The target was ribosome-binding factor A from Actinomycetota: MPQGPRTERVGEGLREILAEAIHKLKDPRIGFVTITGVKVSRDLRVAWVSFTAFGDEAAKAGSRAALRSATPHLRHELGRQIRLKVVPELRFEEDDTLATGERIDRIIDRLHHEEGASHDA

The starting binder was this nanobody, numbered sequentially along its chain: EVQLVESGGGLVQPGGSLTLSCAASGSISSIAQLAWYRQAPGKKRELVAGINNLGFASYMDSVKGRFTISRDNAKNSVYLQMNSLRAEDTAVYYCAAKKSLTGDFDYWGQGTLVTVSS

This is the structural model for those sequences.
């Protein structure tokens, strides 16, 4: 979904609010996370929150579980601080910076399987 | 602001142990993340171990089971217990802190050298 300069700035504002809210969580499973970006849907009803986690697989699973468990609280906290009529639904996605080749391969495979089926970008 | 000073580095034989200490000039209780980084000659600085404000510790794979990070908020200190040391652990070790879960670490110590030599 294309983003304009104002929509990107809204995403940046959400990122800062969410980072502070996540820092205040009491769930120790949150571990070592960094919020790397927020993209919002065109209608501002959904926010995709990208994050990275540091540690072994058990620690990363804990981070994912903690963010999932905290989502209702984080959305409520976001609603207290934003000016939008509707508070976006939060969807956390791990920005796993796997080897660039692996990510590129998956993108290429998806484009190959979607031959002729164009999705407006 | 927070100032960080590392100590405890030195020369140790493979299989040996060292404890690194990091003293903070200000309170660490409000810091989001505390970490130990290391930089070996000719290599990029890498995150070794981290501990969040609730005491949850995370480690890079090659040190898990050998290193333990801990914090003592009353003493404004962070520690790295290093056991079963290997030559590959030779590096300058840095204590780091950041206040926010977005962006880079804001505060860094000057570093303490650990040399593991047979």
């Amino acid at each position: 979904m294309p983003q304009g300069p104002r929509t990107e700035r809204v995403g940046e504002g959400l990122r800062e609010i969410l980072a502070e809210a996540i820092h205040k969580l009491k769930d120790p499973r949150i571990g070592f996370v960094t919020i790397t970006g927020v993209k919002v849907s065109r209608d501002l009803r959904v926010a995709w929150v990208s994050f990275t986690a540091f540690g072994d697989e058990a620690a990363k699973a804990g981070s994912r579980a903690a963010l999932r468990s905290a989502t209702p609280h984080l959305r409520h906290e976001l609603g207290r601080q934003i000016r939008l009529k509707v508070v976006p639904e939060l969807r956390f996605e791990e920005d796993d910076t796997l080897a660039t080749g692996e990510r590129i391969d998956r993108i290429i495979d998806r484009l190959h399987h979607e031959e002729g089926a164009s999705h407006d970008a | 602001e927070v100032q960080l000073v590392e100590s405890g580095g030195g020369l140790v034989q493979p299989g040996g142990s060292l404890t690194l200490s990091c003293a903070a000039s200000g309170s660490i209780s409000s810091i989001a993340q505390l970490a130990w980084y290391r930089q070996a000659p000719g290599k990029k600085r890498e995150l070794v171990a981290g501990i969040n404000n609730l005491g949850f510790a995370s480690y890079m794979d090659s040190v898990k089971g050998r290193f333990t990070i801990s914090r003592d908020n009353a003493k404004n200190s962070v520690y790295l217990q290093m056991n079963s040391l290997r030559a590959e652990d030779t590096a300058v070790y840095y204590c780091a802190a950041k206040k926010s879960l977005t962006g880079d670490f804001d505060y860094w110590g000057q570093g303490t050298l650990v040399t593991v030599s047979s």

All structures and binding effects here were model predictions, and experiments might tell a different story.

The first trial made two mutations in the binder's CDR2, S58R and Y59A. S58 lay against target F54 and hydrogen-bonded to its backbone, while Y59 only grazed that loop. Benchmarked against the starting design, our initial reference, the variant ranked far lower for predicted binding. It could not be placed reliably on the target. Arginine may have been too bulky there, but I could not separate that from the loss of the tyrosine.

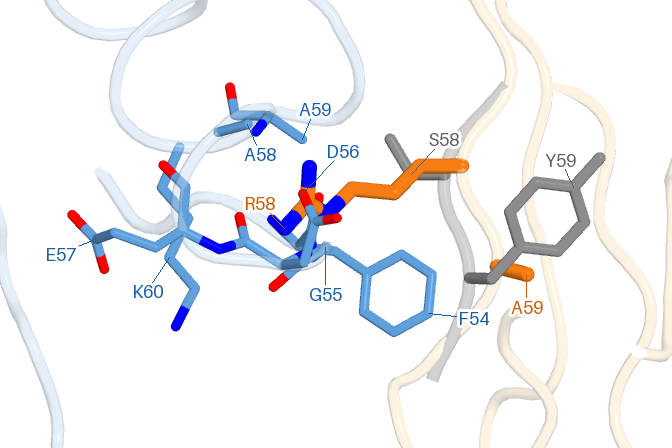
S58R and Y59A are overlaid on the reference pose near target F54, G55 and D56, with old side chains gray, new ones orange and target residues blue. Only one of the repeated predictions is pictured each time, with dashes for its possible hydrogen bonds; the discussion ignores those that don't recur across predictions.

Next came N53W, also in CDR2. The asparagine touched target H23 and hydrogen-bonded to its backbone. With the reference as the baseline, N53W raised predicted affinity sharply, and the variant became the new reference. The tryptophan kept both interactions, reached target I22 and I30, and added a hydrogen bond to the backbone of L25. Its large ring probably buried a hydrophobic patch that asparagine could not cover.

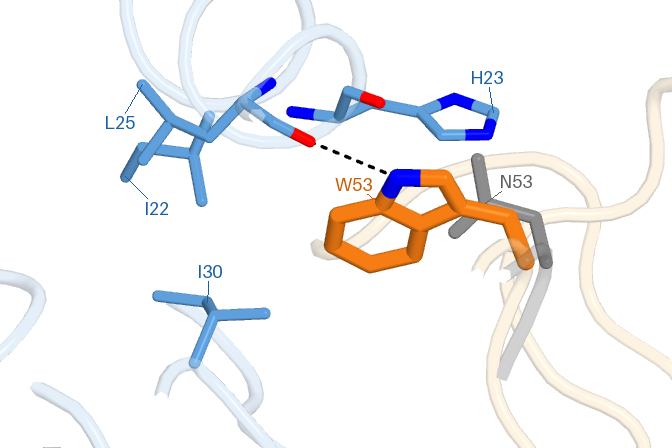
N53W is shown with target I22, H23, L25 and I30.

The third trial moved to CDR1 with S30G and Q33N. S30 brushed target H23, and Q33 rested on target F32 while hydrogen-bonding to the backbone of V33. Here was the takeaway for this pair: predicted binding deteriorated badly. No dependable pose emerged to explain it. Glycine could have loosened the loop, or the shorter amide could have strained the hydrogen bond.

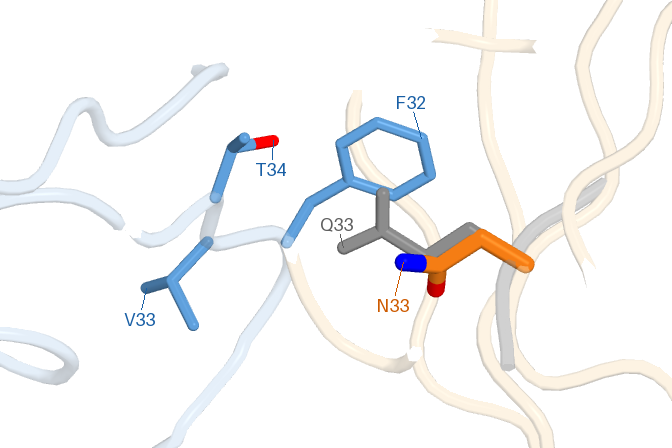
Q33N is overlaid on the reference pose beside target F32, V33 and T34.

Then W53L was paired with G103L in CDR3. W53 covered target I22, H23 and I30, whereas G103 skimmed target T34 and I35. The way I saw it, this was a large loss for modelled binding. The variant had no trustworthy pose. Leucine lacks the breadth and hydrogen-bond donor of tryptophan's ring, and it might also have crowded the glycine's position.

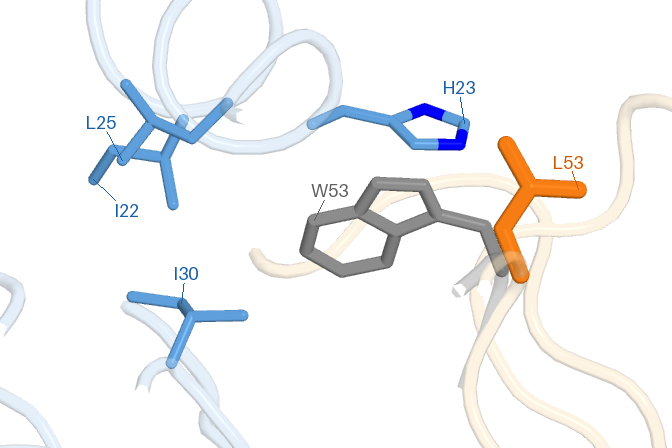
W53L is overlaid on the reference pose among target I22, H23, L25 and I30.

The fifth trial combined T102A and F105M in CDR3. T102 contacted target R15 and I35, and F105 leaned on target F32. Set against the reference, this variant ranked higher for computed binding, so both mutations were carried forward. A102 still touched target R15, and M105 still met target F32. A flexible methionine may have fitted that ring more comfortably, but the contacts did not single out either mutation.

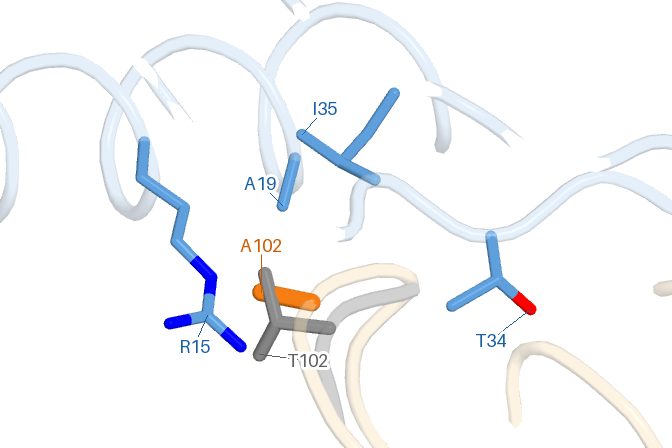
T102A appears with target R15, A19, T34 and I35.

L54W and A102D followed. The binder's L54 lay against target K26, and its A102 against target R15. Relative to the reference, the pair lowered expected affinity. D102 formed a salt bridge with R15, but W54 left K26 and only grazed target D27. Perhaps the salt bridge did not repay the lost packing and the cost of stripping water from a charge.

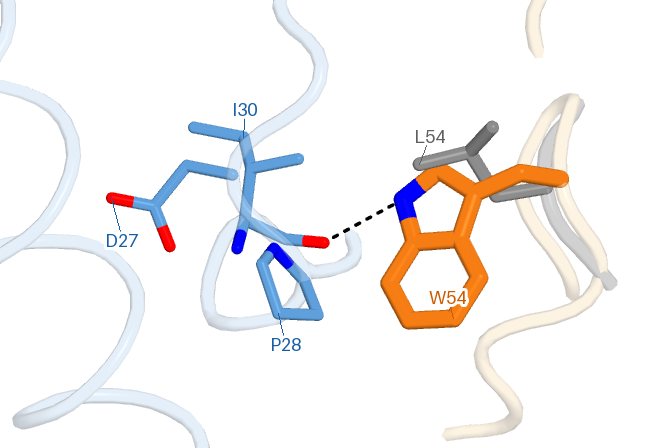
L54W is shown near target D27, P28 and I30.

The seventh trial introduced Q33Y and G103R. Q33 engaged target F32 and V33, and G103 now shared a backbone hydrogen bond with target I35. The takeaway was that modelled binding deteriorated severely. Y33 hydrogen-bonded to the backbones of target G31 and V33, and R103 touched target T34 and T36, but the bond to I35 was gone. I suspected that added bulk disturbed the close fit along this strand, despite the new contacts.

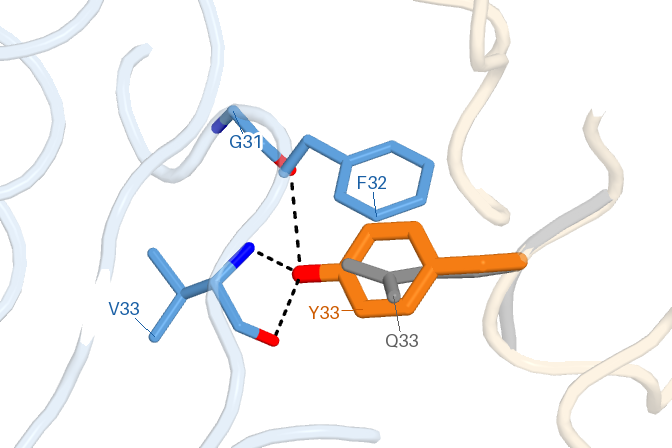
Q33Y is drawn beside target G31, F32 and V33.

Next were I51L in CDR2 and K98Q in CDR3. I51 scarcely reached target F32, and K98 hydrogen-bonded to target T34. As I read it, this was a gain for predicted binding, and the variant became the reference. L51 remained peripheral, and Q98 kept the bond to T34. Elsewhere, binder L47, N52 and W53 gained contacts with target F32, I30 and V33 respectively, while binder S58 lost its hydrogen bond. A neutral amide may have been cheaper to bury than lysine, though either mutation could have contributed.

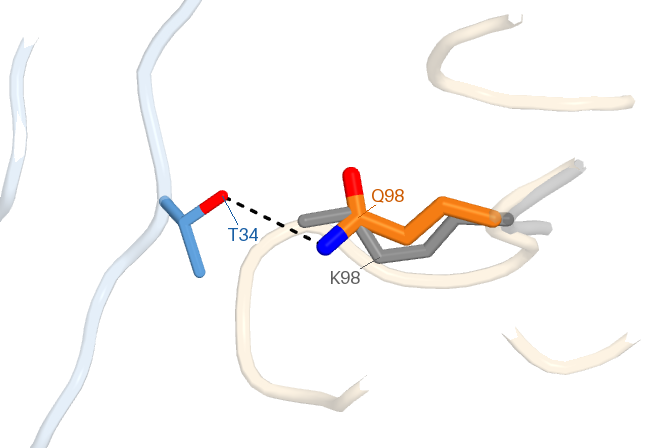
K98Q is shown with target T34.

The ninth trial revisited Q33N, now with A102I. Q33 still engaged target F32 and V33, while A102 touched target R15 and hydrogen-bonded to it through its own backbone. Benchmarked against the reference, the variant ranked about equally for predicted binding and was not kept. N33 reproduced the glutamine's interactions, and I102 spread across target R15, E16 and A19 without the hydrogen bond. Asparagine thus looked tolerable, which cast suspicion on S30G in the third trial, although the backgrounds differed.

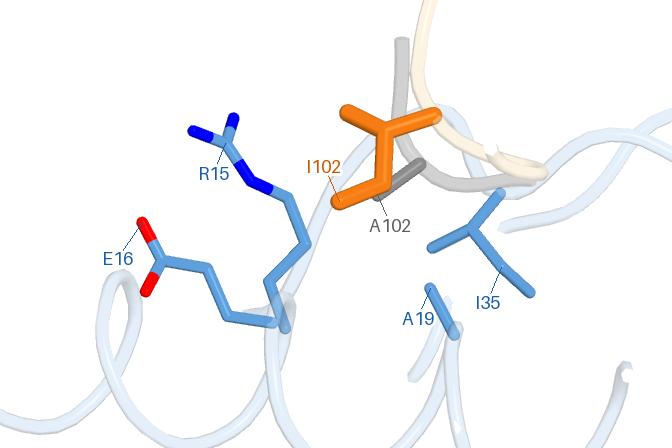
A102I appears beside target R15, E16, A19 and I35.

Then came L54F with Y59A. Binder L54 contacted target K26, and Y59 brushed the target loop from F54 to D56. With the reference as the baseline, these mutations lowered computed affinity. The new phenylalanine touched target K26, D27 and P28, but binder W53, F56 and K64 lost their packing against target V33, P28 and D56 respectively. The ring may have displaced its neighbours, or Y59 may have been supporting CDR2.

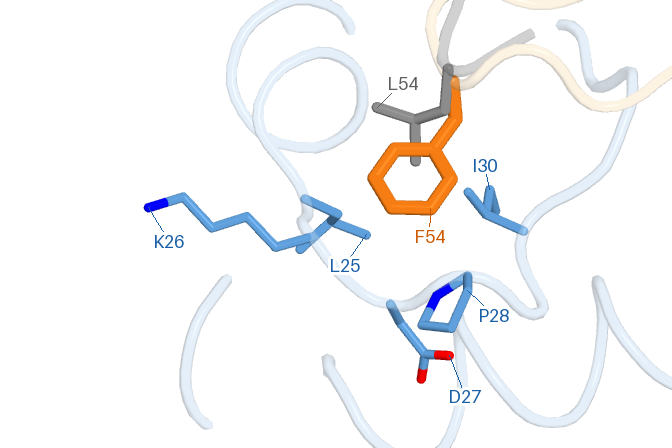
L54F is drawn with target K26, D27 and P28.

The eleventh trial combined the reversion L51I with A102N. L51 hardly touched target F32, and A102 engaged target R15. The takeaway here was that predicted binding held steady, and the reference stayed. I51 was just as peripheral, while N102 kept the R15 interactions and added target A19. This hinted that K98Q had driven the earlier gain, unless A102N was masking a cost of the reversion.

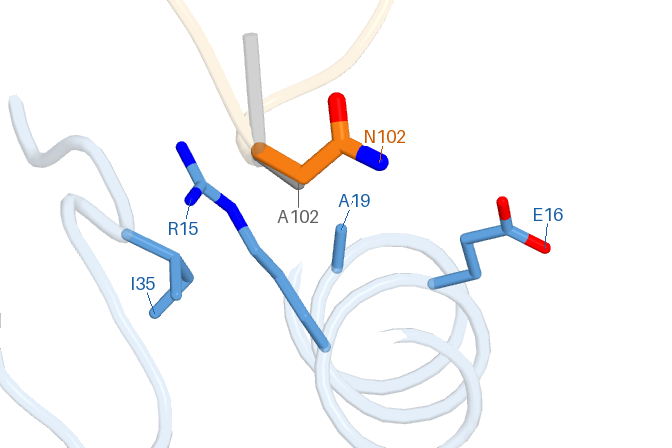
A102N is shown with target R15, E16, A19 and I35.

I31H in CDR1 and N52D in CDR2 came next. I31 grazed target H23, while N52 sat against target G31 and hydrogen-bonded to the backbones of I30 and G31. To my eye, the pair was a loss for modelled binding. H31 engaged target H23 as binder A32 lost touch with it, and D52 made neither hydrogen bond. Aspartate lacks asparagine's donor group, so it plausibly could not satisfy the target's backbone carbonyls.

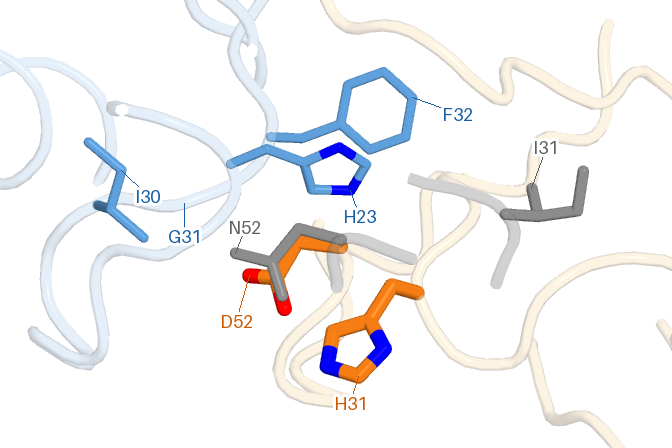
N52D and I31H appear with target H23, I30, G31 and F32.

The thirteenth trial made W53S and F56D in CDR2. W53 spanned target I22, H23, I30 and V33, and F56 rested on target P28. Compared with the reference, the variant ranked lower for expected binding. Serine kept only the hydrogen bond to the H23 backbone, the aspartate made just glancing contacts, and binder Q98 lost its bond to target T34. Removing two aromatic rings probably left hydrophobic surface uncovered.

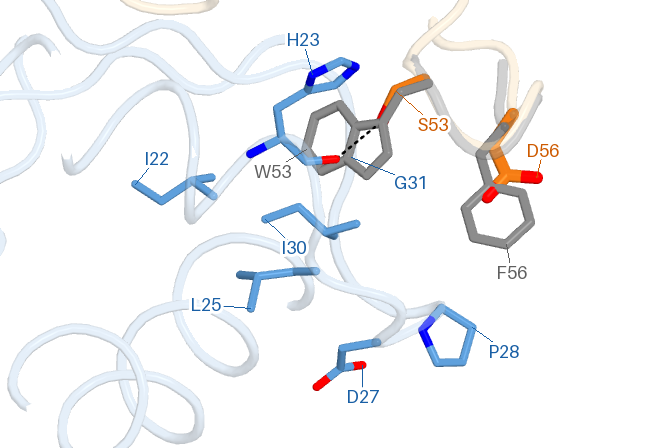
W53S and F56D are shown with target I22, H23, P28 and I30.

D104L was then tried alone, at a CDR3 position with no consistent target contact. It kept predicted affinity at about the reference level and was not adopted. The leucine reached target I107, outside the main site, but that contact apparently added little.

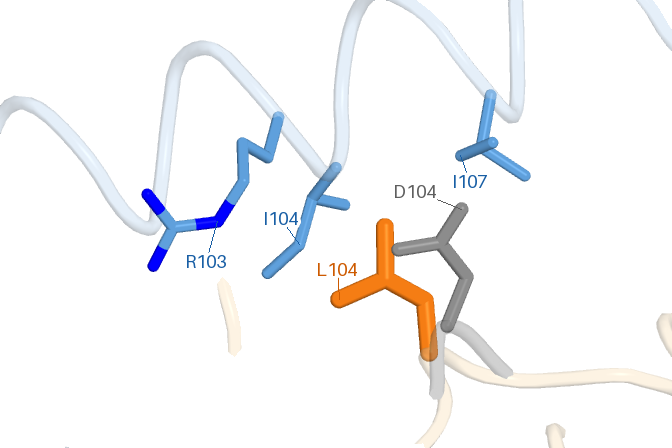
D104L is drawn near target R103, I104 and I107.

The fifteenth trial paired L54Y with S58N. Binder L54 lay on target K26, and S58 on target F54. The takeaway for these two was that computed binding deteriorated. Y54 touched target K26 and I30 and hydrogen-bonded to the backbones of L25 and D27, while N58 added target G55. However, binder W53 lost its own bond to L25, so the tyrosine may have competed with its neighbour.

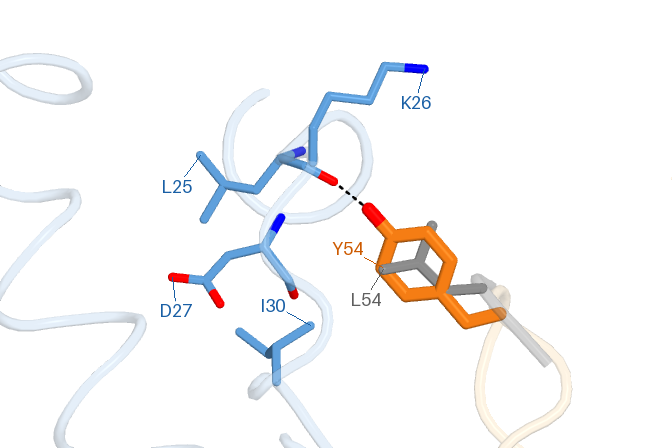
L54Y appears with target L25, K26, D27 and I30.

Q33V and L51M followed. Q33 contacted target F32 and hydrogen-bonded to the V33 backbone, while L51 only skimmed F32. The way I saw it, this was a heavy loss for predicted binding. M51 stayed peripheral, and the valine touched F32 without making the hydrogen bond. Binder A32 and A35 also lost contact with target H23 and F32, suggesting that CDR1 had shifted without its polar anchor.

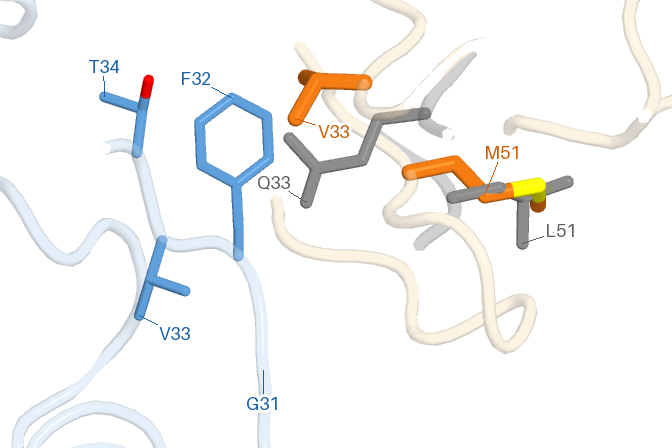
Q33V and L51M are shown with target G31, F32, V33 and T34.

The best design overall came from the eighth trial and carried I51L, N53W, K98Q, T102A and F105M. It had a confidently modelled interface and was predicted to bind far better than the start.

Its sequence was: EVQLVESGGGLVQPGGSLTLSCAASGSISSIAQLAWYRQAPGKKRELVAGLNWLGFASYMDSVKGRFTISRDNAKNSVYLQMNSLRAEDTAVYYCAAQKSLAGDMDYWGQGTLVTVSS

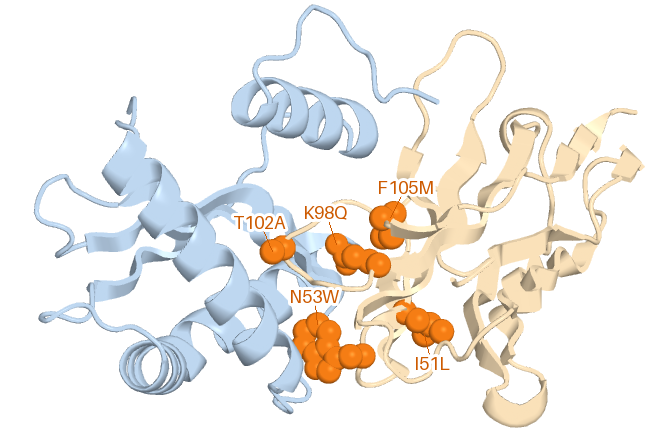
The whole final complex is shown with the target pale blue, the binder pale orange and the side chains that differ from the start as orange spheres.

So what did this target want from a binder? Most clearly, the predictions favored tryptophan at binder position 53, covering target I22, H23, I30 and V33 while hydrogen-bonding to nearby backbone. They also favored neutral amides at 33, 52 and 98, facing the target stretch from I30 to T34, although that evidence came from paired mutations. Binder A35, L47 and M105 gave target F32 a hydrophobic surround, and binder L47, S58 and M60 met target F54. Two unmutated binder residues also contributed contacts, with L101 lying along the target helix and K64 forming a salt bridge with target D56.

Binder position 102 accepted several neutral side chains, and 104 tolerated leucine. The predictions disfavored variants with aromatics at 54, larger residues at 58 or 103, aspartate at 52, tyrosine or valine at 33, or alanine at 59, though none of those mutations was tested alone. Above all, they favored keeping the hydrophobic cover and the hydrogen bonds to the target's backbone over collecting new contacts at the rim.